# Tuning a nanobody against a Cytobacillus SCP2 domain-containing protein

The surface that this nanobody covered on its target, an SCP2 domain-containing protein from Cytobacillus, was built mainly from two helical stretches. One offered a histidine and two methionines, the other a cluster of alanine, valine and leucine side chains, and charged residues lay alongside both. All structures and binding outcomes described here were computed from models of the complex, and none was measured.

Target sequence: MVSIEELIYHFNQSLRVNDHILMMLKEPIRIRVELEQNLMYLTLDRKRLLIKHTRPLKNYHINIQTTADHFHSLLQGRTSLKKQVDEKHIILKSTFRQLLKLDAIFVLNQK

Starting nanobody sequence: DVQLVESGGGLVQPGGSLRLSCAASESTIKGLNIAWYRQGPGEQRELVAVIVEENYTVYADSVKGRFTISRDNAKNMVYLLMSNLRPEDTAVYYCNRVHGTPWGQGTQVTVSS

Co-folded model of the target and the binder:
Amino acid sequence: MVSIEELIYHFNQSLRVNDHILMMLKEPIRIRVELEQNLMYLTLDRKRLLIKHTRPLKNYHINIQTTADHFHSLLQGRTSLKKQVDEKHIILKSTFRQLLKLDAIFVLNQK
Amino acid sequence: DVQLVESGGGLVQPGGSLRLSCAASESTIKGLNIAWYRQGPGEQRELVAVIVEENYTVYADSVKGRFTISRDNAKNMVYLLMSNLRPEDTAVYYCNRVHGTPWGQGTQVTVSS
């Protein structure tokens, strides 16, 4: 099984060369991910790309509830956020503006 | 590959407006992520605007508030509406799929008194 750290590394390699996505990342996005029984605290910005933190952040733009398999597929560029939400594989809590932004990022990251 | 053709460029005075068109002839543009780029004299091609899927748009800071990218799937077109044009907007403008090749010939926009 591929570790989340390895998935983040490959995701960041894809982002680093994608100017269309980088143009969208001027401000940090704070993301909380609930994977069944595990929590992850992530930030995504132009400078550091996707970073997993060991401690909770003070607040979040986006809360994601899903399974490890579906989250891994999203990071691998195999699917889009909108598709996963429509198929009820991901429960998302965010503003509408942040939903559209995050979905566009994952759409542009699809292969 | 999808072949896209740019049109609508021209000579315009500062403060003027132009609408550029990006057309596909033998392929549908529906479902594609399309971007406009520009290349000024002696400069590298730069990203100007992108439309993701149906309606998510992102703009370079230099054009935000002045340019609008849009799509019309029925006409198989993407547009770039440029308003309040400035001399520094002078460039050859290109449209392409995000990550697409090949590049079209582009369309020249010249903003001059």

Residues are numbered sequentially along each chain, without an antibody numbering scheme. In the first stretch, target H20 formed a hydrogen bond with binder Y37 and touched binder L47, V50 and V98, while target M23 and M24 lay against binder V58. In the second, binder N33, V52 and V98 converged on target L108, and binder Y56 spanned the two stretches. Binder D61 made a salt bridge with target K26, and binder H99 a hydrogen bond with target N18.

Each trial made one change to the baseline, meaning the best design so far, and was judged against it.

## Trial 1: Y56T

Y56T, in CDR2, was predicted to diminish binding sharply. The tyrosine had rested against target M24, L100, K101 and A104, whereas the shorter threonine reached only L100. In this setting, apparently, nothing made up for the lost contacts, and the starting design remained the baseline.

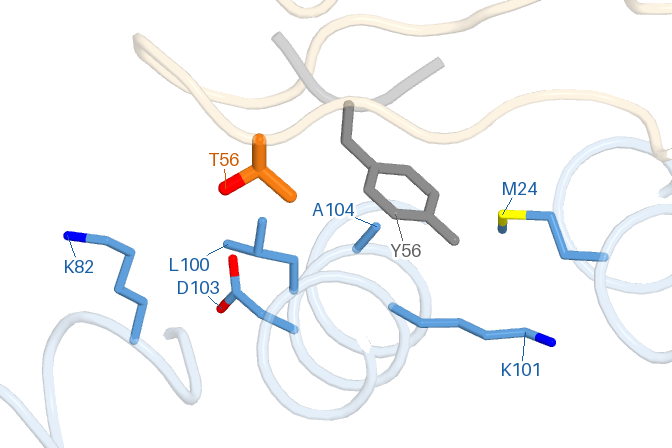
Y56T, with the old side chain in gray, the new one in orange, and target residues including M24, L100, K101 and A104 in blue. Dashes in these pictures mark polar contacts in a single prediction; some don't hold up in repeat predictions, and the text doesn't count them.

## Trial 2: Y56F

With Y56F, affinity was expected to stay about the same. Phenylalanine kept the ring's contacts with target M24, L100, K101 and A104, which suggested that the tyrosine hydroxyl contributed little. The change was not adopted.

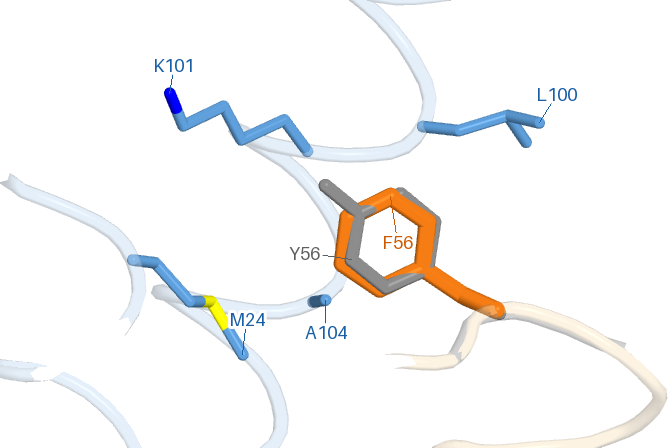
Y56F beside target M24, L100, K101 and A104.

## Trial 3: V52E

The CDR2 change V52E was expected to reduce affinity greatly. Valine had nestled against target A104, V107 and L108, but the glutamate variant could not be placed reliably on the target. These three nonpolar side chains offer a carboxylate nothing in exchange for the water it must shed, a likely reason for the loss. V52 stayed.

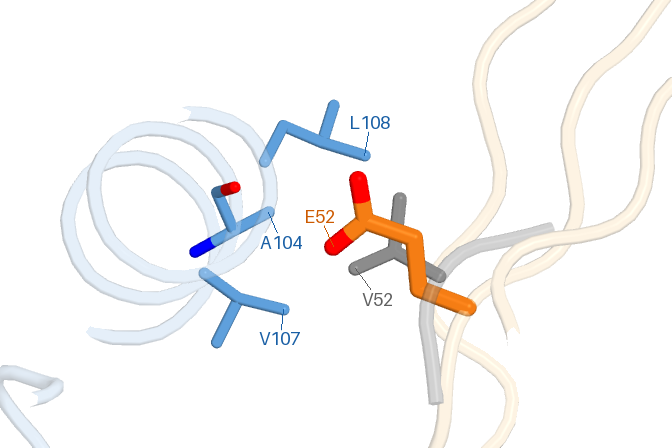
V52E laid onto the earlier design's pose, with target A104, V107 and L108.

## Trial 4: V98D

In CDR3, V98D was predicted to diminish binding severely. The valine had touched both target H20 and L108, linking the two helical stretches, and with aspartate no dependable model of the complex emerged. A charge was probably a poor substitute for a nonpolar surface next to the leucine, and the change was discarded.

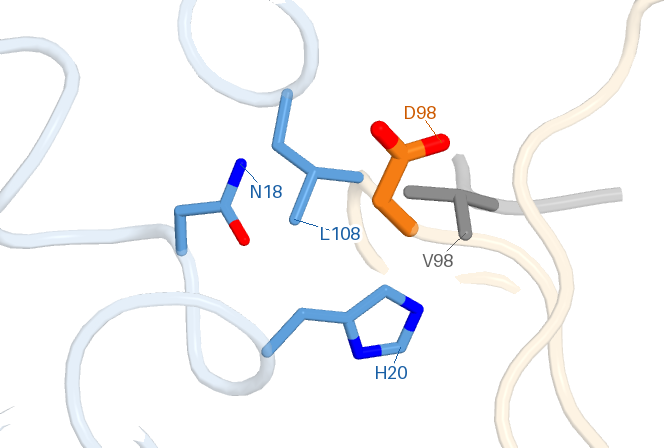
V98D near target N18, H20 and L108.

## Trial 5: N33F

A large reduction in affinity was expected from N33F, in CDR1. The asparagine had leaned on target L108, while the variant's position on the target was uncertain. Phenylalanine is ordinarily a good partner for leucine, so the trouble may have been too little room for the ring. The baseline kept N33.

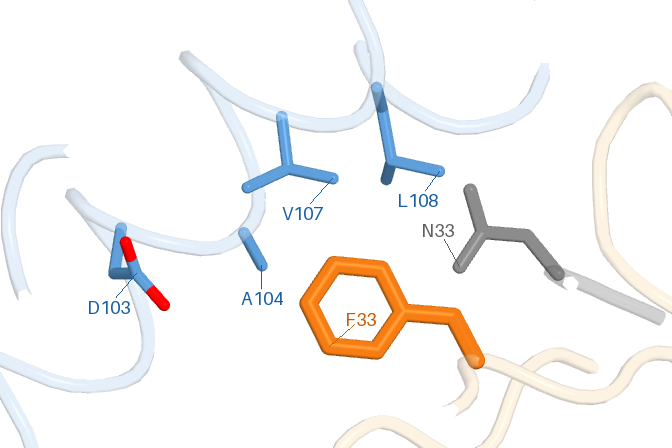
N33F with target D103, A104, V107 and L108.

## Trial 6: Y56S

Y56S was predicted to diminish binding by a wide margin and was set aside. No trustworthy arrangement of the two proteins was found, so the new contacts were unknown. Serine presumably supplied too little nonpolar surface to replace a ring lying across target M24, L100, K101 and A104.

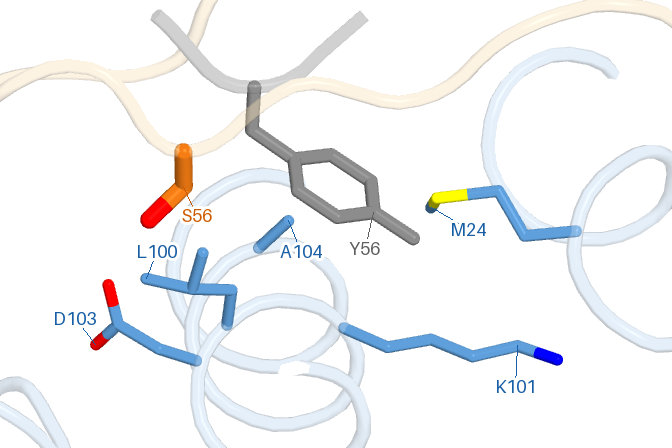
Y56S among target M24, L100, K101, D103 and A104.

## Trial 7: V98W

V98W was expected to reduce affinity steeply. Valine's contacts with target H20 and L108 gave way to a complex that could not be modelled with confidence. Tryptophan is hydrophobic but far larger, so the result suggested that size mattered here as well as polarity. Valine was retained.

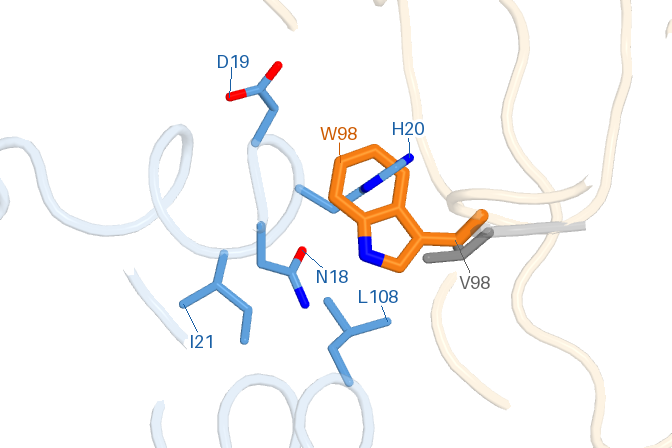
V98W superimposed on the earlier design's pose, with target N18, D19, H20, I21 and L108.

## Trial 8: Y59H

Y59H, in CDR2, was predicted to boost binding. The tyrosine had only grazed target M23 and K26, and the histidine merely brushed M23. Elsewhere, binder V50 gained a contact with target M23. The smaller ring may have let its neighbours settle differently, although its own contacts did not explain the gain. The Y59H design became the baseline.

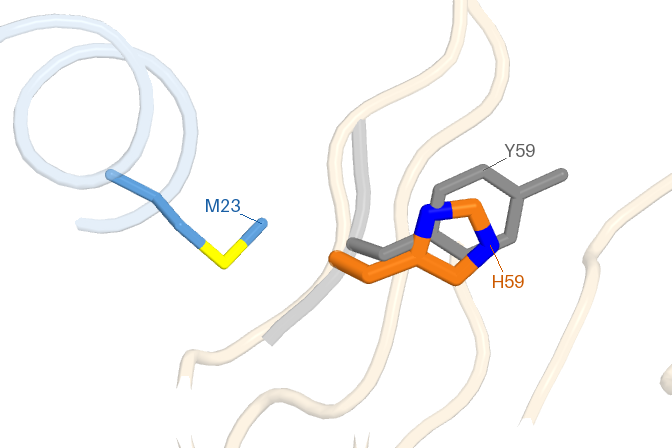
Y59H next to target M23.

## Trial 9: Y56D

Made on the Y59H baseline, Y56D was expected to reduce affinity drastically. The tyrosine had still covered target M24, L100, K101 and A104, and the variant had no reliable placement. Aspartate could in principle pair with target K101, but putting a charge on a largely nonpolar patch probably outweighed any such attraction. The change was dropped.

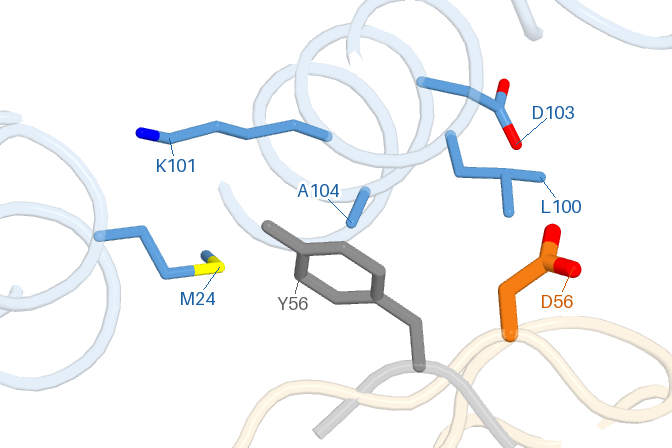
Y56D with target M24, L100, K101, D103 and A104.

## Trial 10: Y56W

Binding was predicted to diminish greatly with Y56W. Tryptophan preserved the contacts with target M24, L100, K101 and A104 and added one with target R97, so the contacts alone did not account for the result. The larger ring may have compromised the fit of the surrounding interface, since touching more residues need not mean fitting them better. The baseline was unchanged.

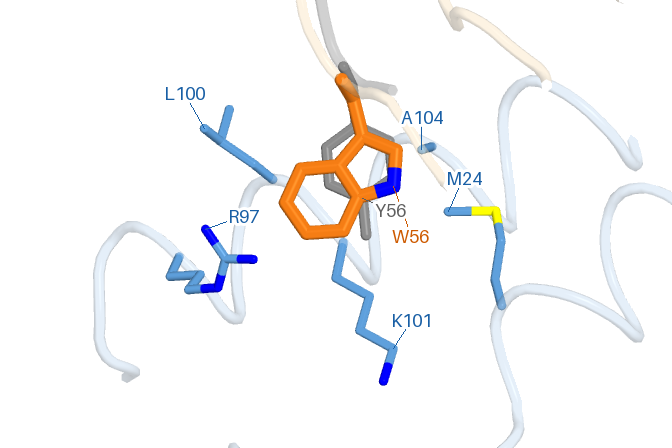
Y56W alongside target M24, R97, L100, K101 and A104.

## Trial 11: V98E

V98E was expected to cause a major reduction in affinity and was not kept. As with aspartate, the variant lacked a credible binding geometry, where valine had met target H20 and L108. Lengthening the acidic side chain by one carbon brought no rescue, consistent with a site suited to something compact and uncharged.

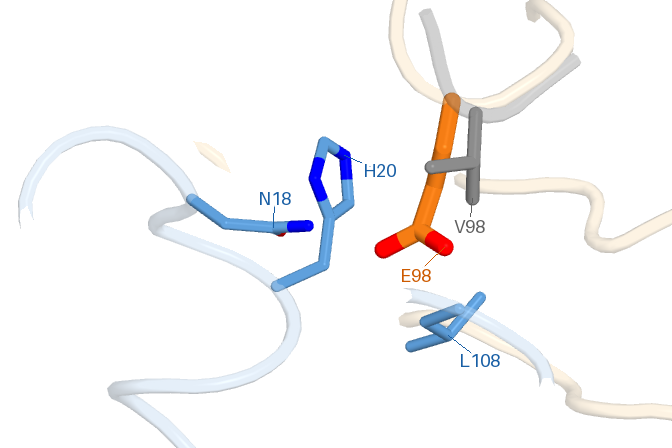
V98E placed on the earlier design's pose, near target N18, H20 and L108.

## Trial 12: Y56L

Y56L was predicted to diminish binding heavily. Of the tyrosine's partners, leucine retained only target L100, and binder V52 and E53 both lost contact with target V107. Hydrophobicity alone was evidently not enough at position 56, and leucine's shape seemed to disturb the seating of nearby CDR2 residues. The change was rejected.

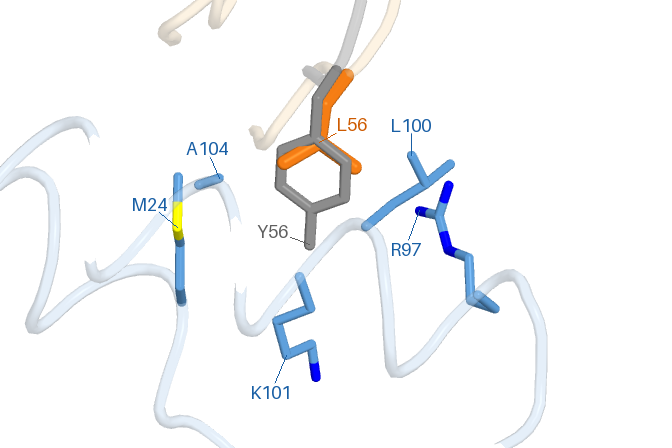
Y56L with target M24, R97, L100, K101 and A104.

## Trial 13: N33R

N33R was expected to reduce affinity severely. Asparagine had sat against target L108, but the arginine variant yielded no convincing complex. Arginine and phenylalanine differ in chemistry yet are both much larger than asparagine, which pointed to limited space at this position. N33 remained in place.

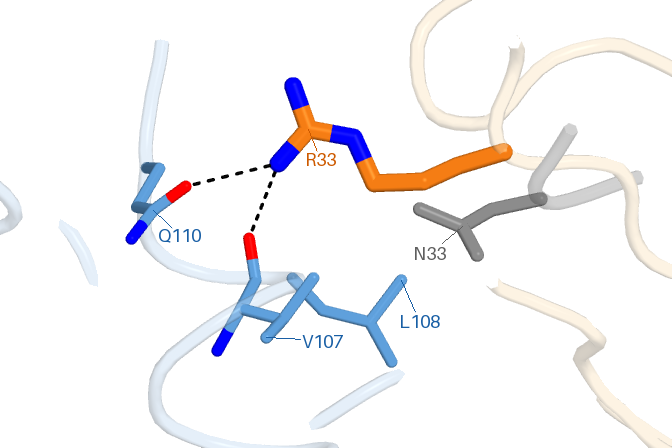
N33R near target V107, L108 and Q110.

## Trial 14: V58A

The CDR2 change V58A was expected to enhance affinity. Valine had pressed against target M23 and M24, whereas alanine only skimmed them, and binder V50 lost its contact with target H20. These losses offered no direct explanation, though removing two methyl groups might have eased crowding against the methionines. The change was carried forward, making V58A/Y59H the baseline.

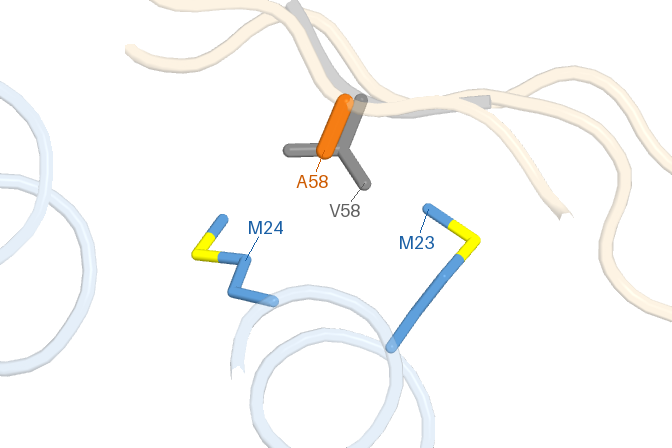
V58A beside target M23 and M24.

## Trial 15: V98K

V98K was predicted to diminish binding sharply. Valine had again been in contact with target H20 and L108, and the lysine variant could not be positioned with any certainty. A positive charge thus fared as poorly as a negative one, supporting the inference that this spot favored a small nonpolar side chain. The baseline kept V98.

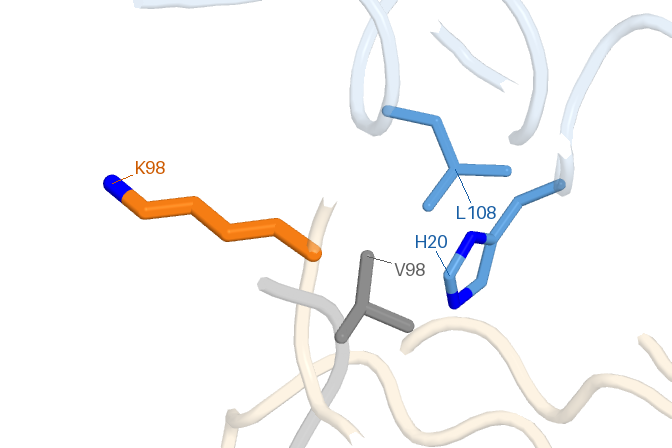
V98K with target H20 and L108.

## Trial 16: Y56T

Y56T, now made on the V58A/Y59H baseline, was predicted to boost binding. Threonine gave up target M24, L100 and K101 and kept A104. At the same time, binder A58 came into full contact with target M23 and M24, while binder V50 lost its contact with M23.

In trial 1, the same change had left threonine against target L100 and brought a large predicted loss. A plausible reading was that small side chains at both 56 and 58 let CDR2 settle closer to the methionines. Because the two backgrounds differed at both 58 and 59, however, the reversal could not be credited to either change alone. Y56T/V58A/Y59H became the baseline.

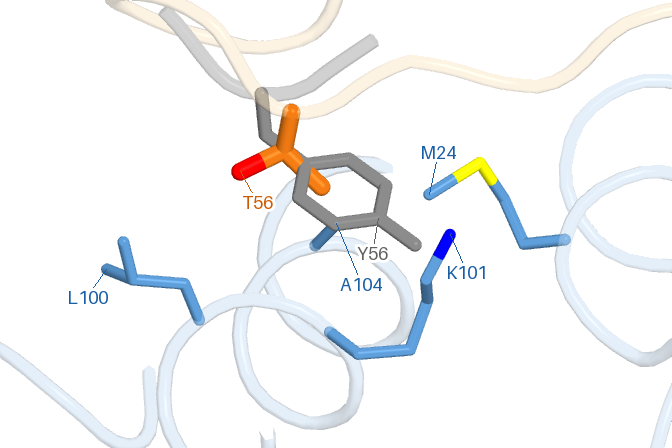
Y56T among target M24, L100, K101 and A104.

## Trial 17: V52Y

V52Y was expected to reduce affinity greatly and was not adopted. Valine had fitted against target A104, V107 and L108, while the tyrosine variant gave no reliable bound structure. Together with V52E, this suggested that the patch accommodated a compact aliphatic side chain better than a charge or a large ring.

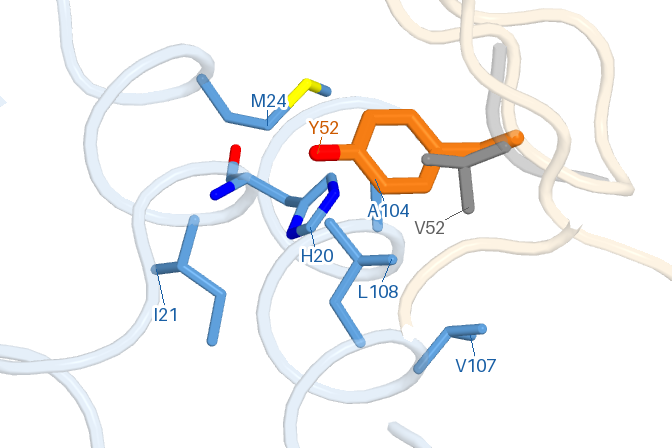
V52Y overlaid on the earlier design's pose, with target H20, I21, M24, A104, V107 and L108.

## The final design

The best design carried Y56T/V58A/Y59H, all in CDR2, and together these changes were predicted to boost binding greatly over the start.

Final nanobody sequence: DVQLVESGGGLVQPGGSLRLSCAASESTIKGLNIAWYRQGPGEQRELVAVIVEENTTAHADSVKGRFTISRDNAKNMVYLLMSNLRPEDTAVYYCNRVHGTPWGQGTQVTVSS

Its interface was modelled with confidence. Binder T56 lay against target A104, binder A58 met target M23 and M24, and binder H59 had a backbone hydrogen bond with target K26. In the framework, binder L47 touched target D19, H20 and M23, and binder D61 formed salt bridges with target K26 and R46. Binder E53 still touched target V107 while sitting close to the like charge of target D103, a possible repulsion that no trial examined.

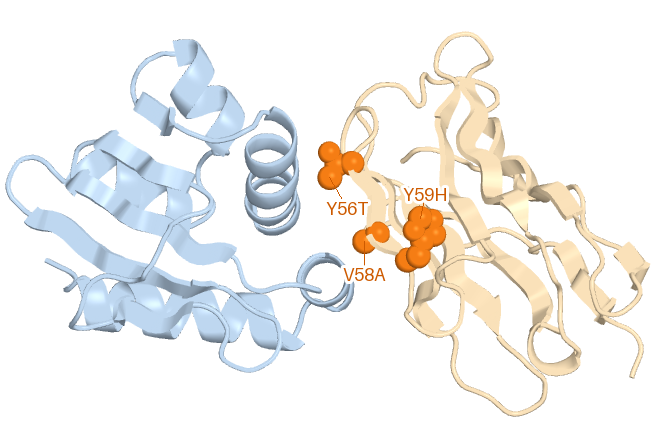
The whole final complex, with the target in pale blue, the binder in pale orange and the side chains changed by Y56T/V58A/Y59H as orange spheres.

## What this target wants from a binder

The predictions favored compact side chains over the target's nonpolar surface: binder V52 against target A104, V107 and L108, binder V98 against target H20 and L108, and binder N33 beside target L108. Every charged or bulky aromatic replacement tried at these positions was strongly disfavored, though conservative replacements were not explored. Binder Y37, L47 and D61 supplied hydrogen bonding, packing and salt bridges in the models, but were never varied.

In CDR2, the predictions favored threonine at 56, alanine at 58 and histidine at 59 as a set. With the original residues at 58 and 59, position 56 did best as tyrosine or phenylalanine, and threonine was favored only after both had changed. Serine, aspartate, leucine and tryptophan at 56 were choices to avoid in the backgrounds where they were tried. Overall, the models preferred modest, well-fitting side chains on the two helical stretches, with charge pairing directed toward target loop residues K26 and R46.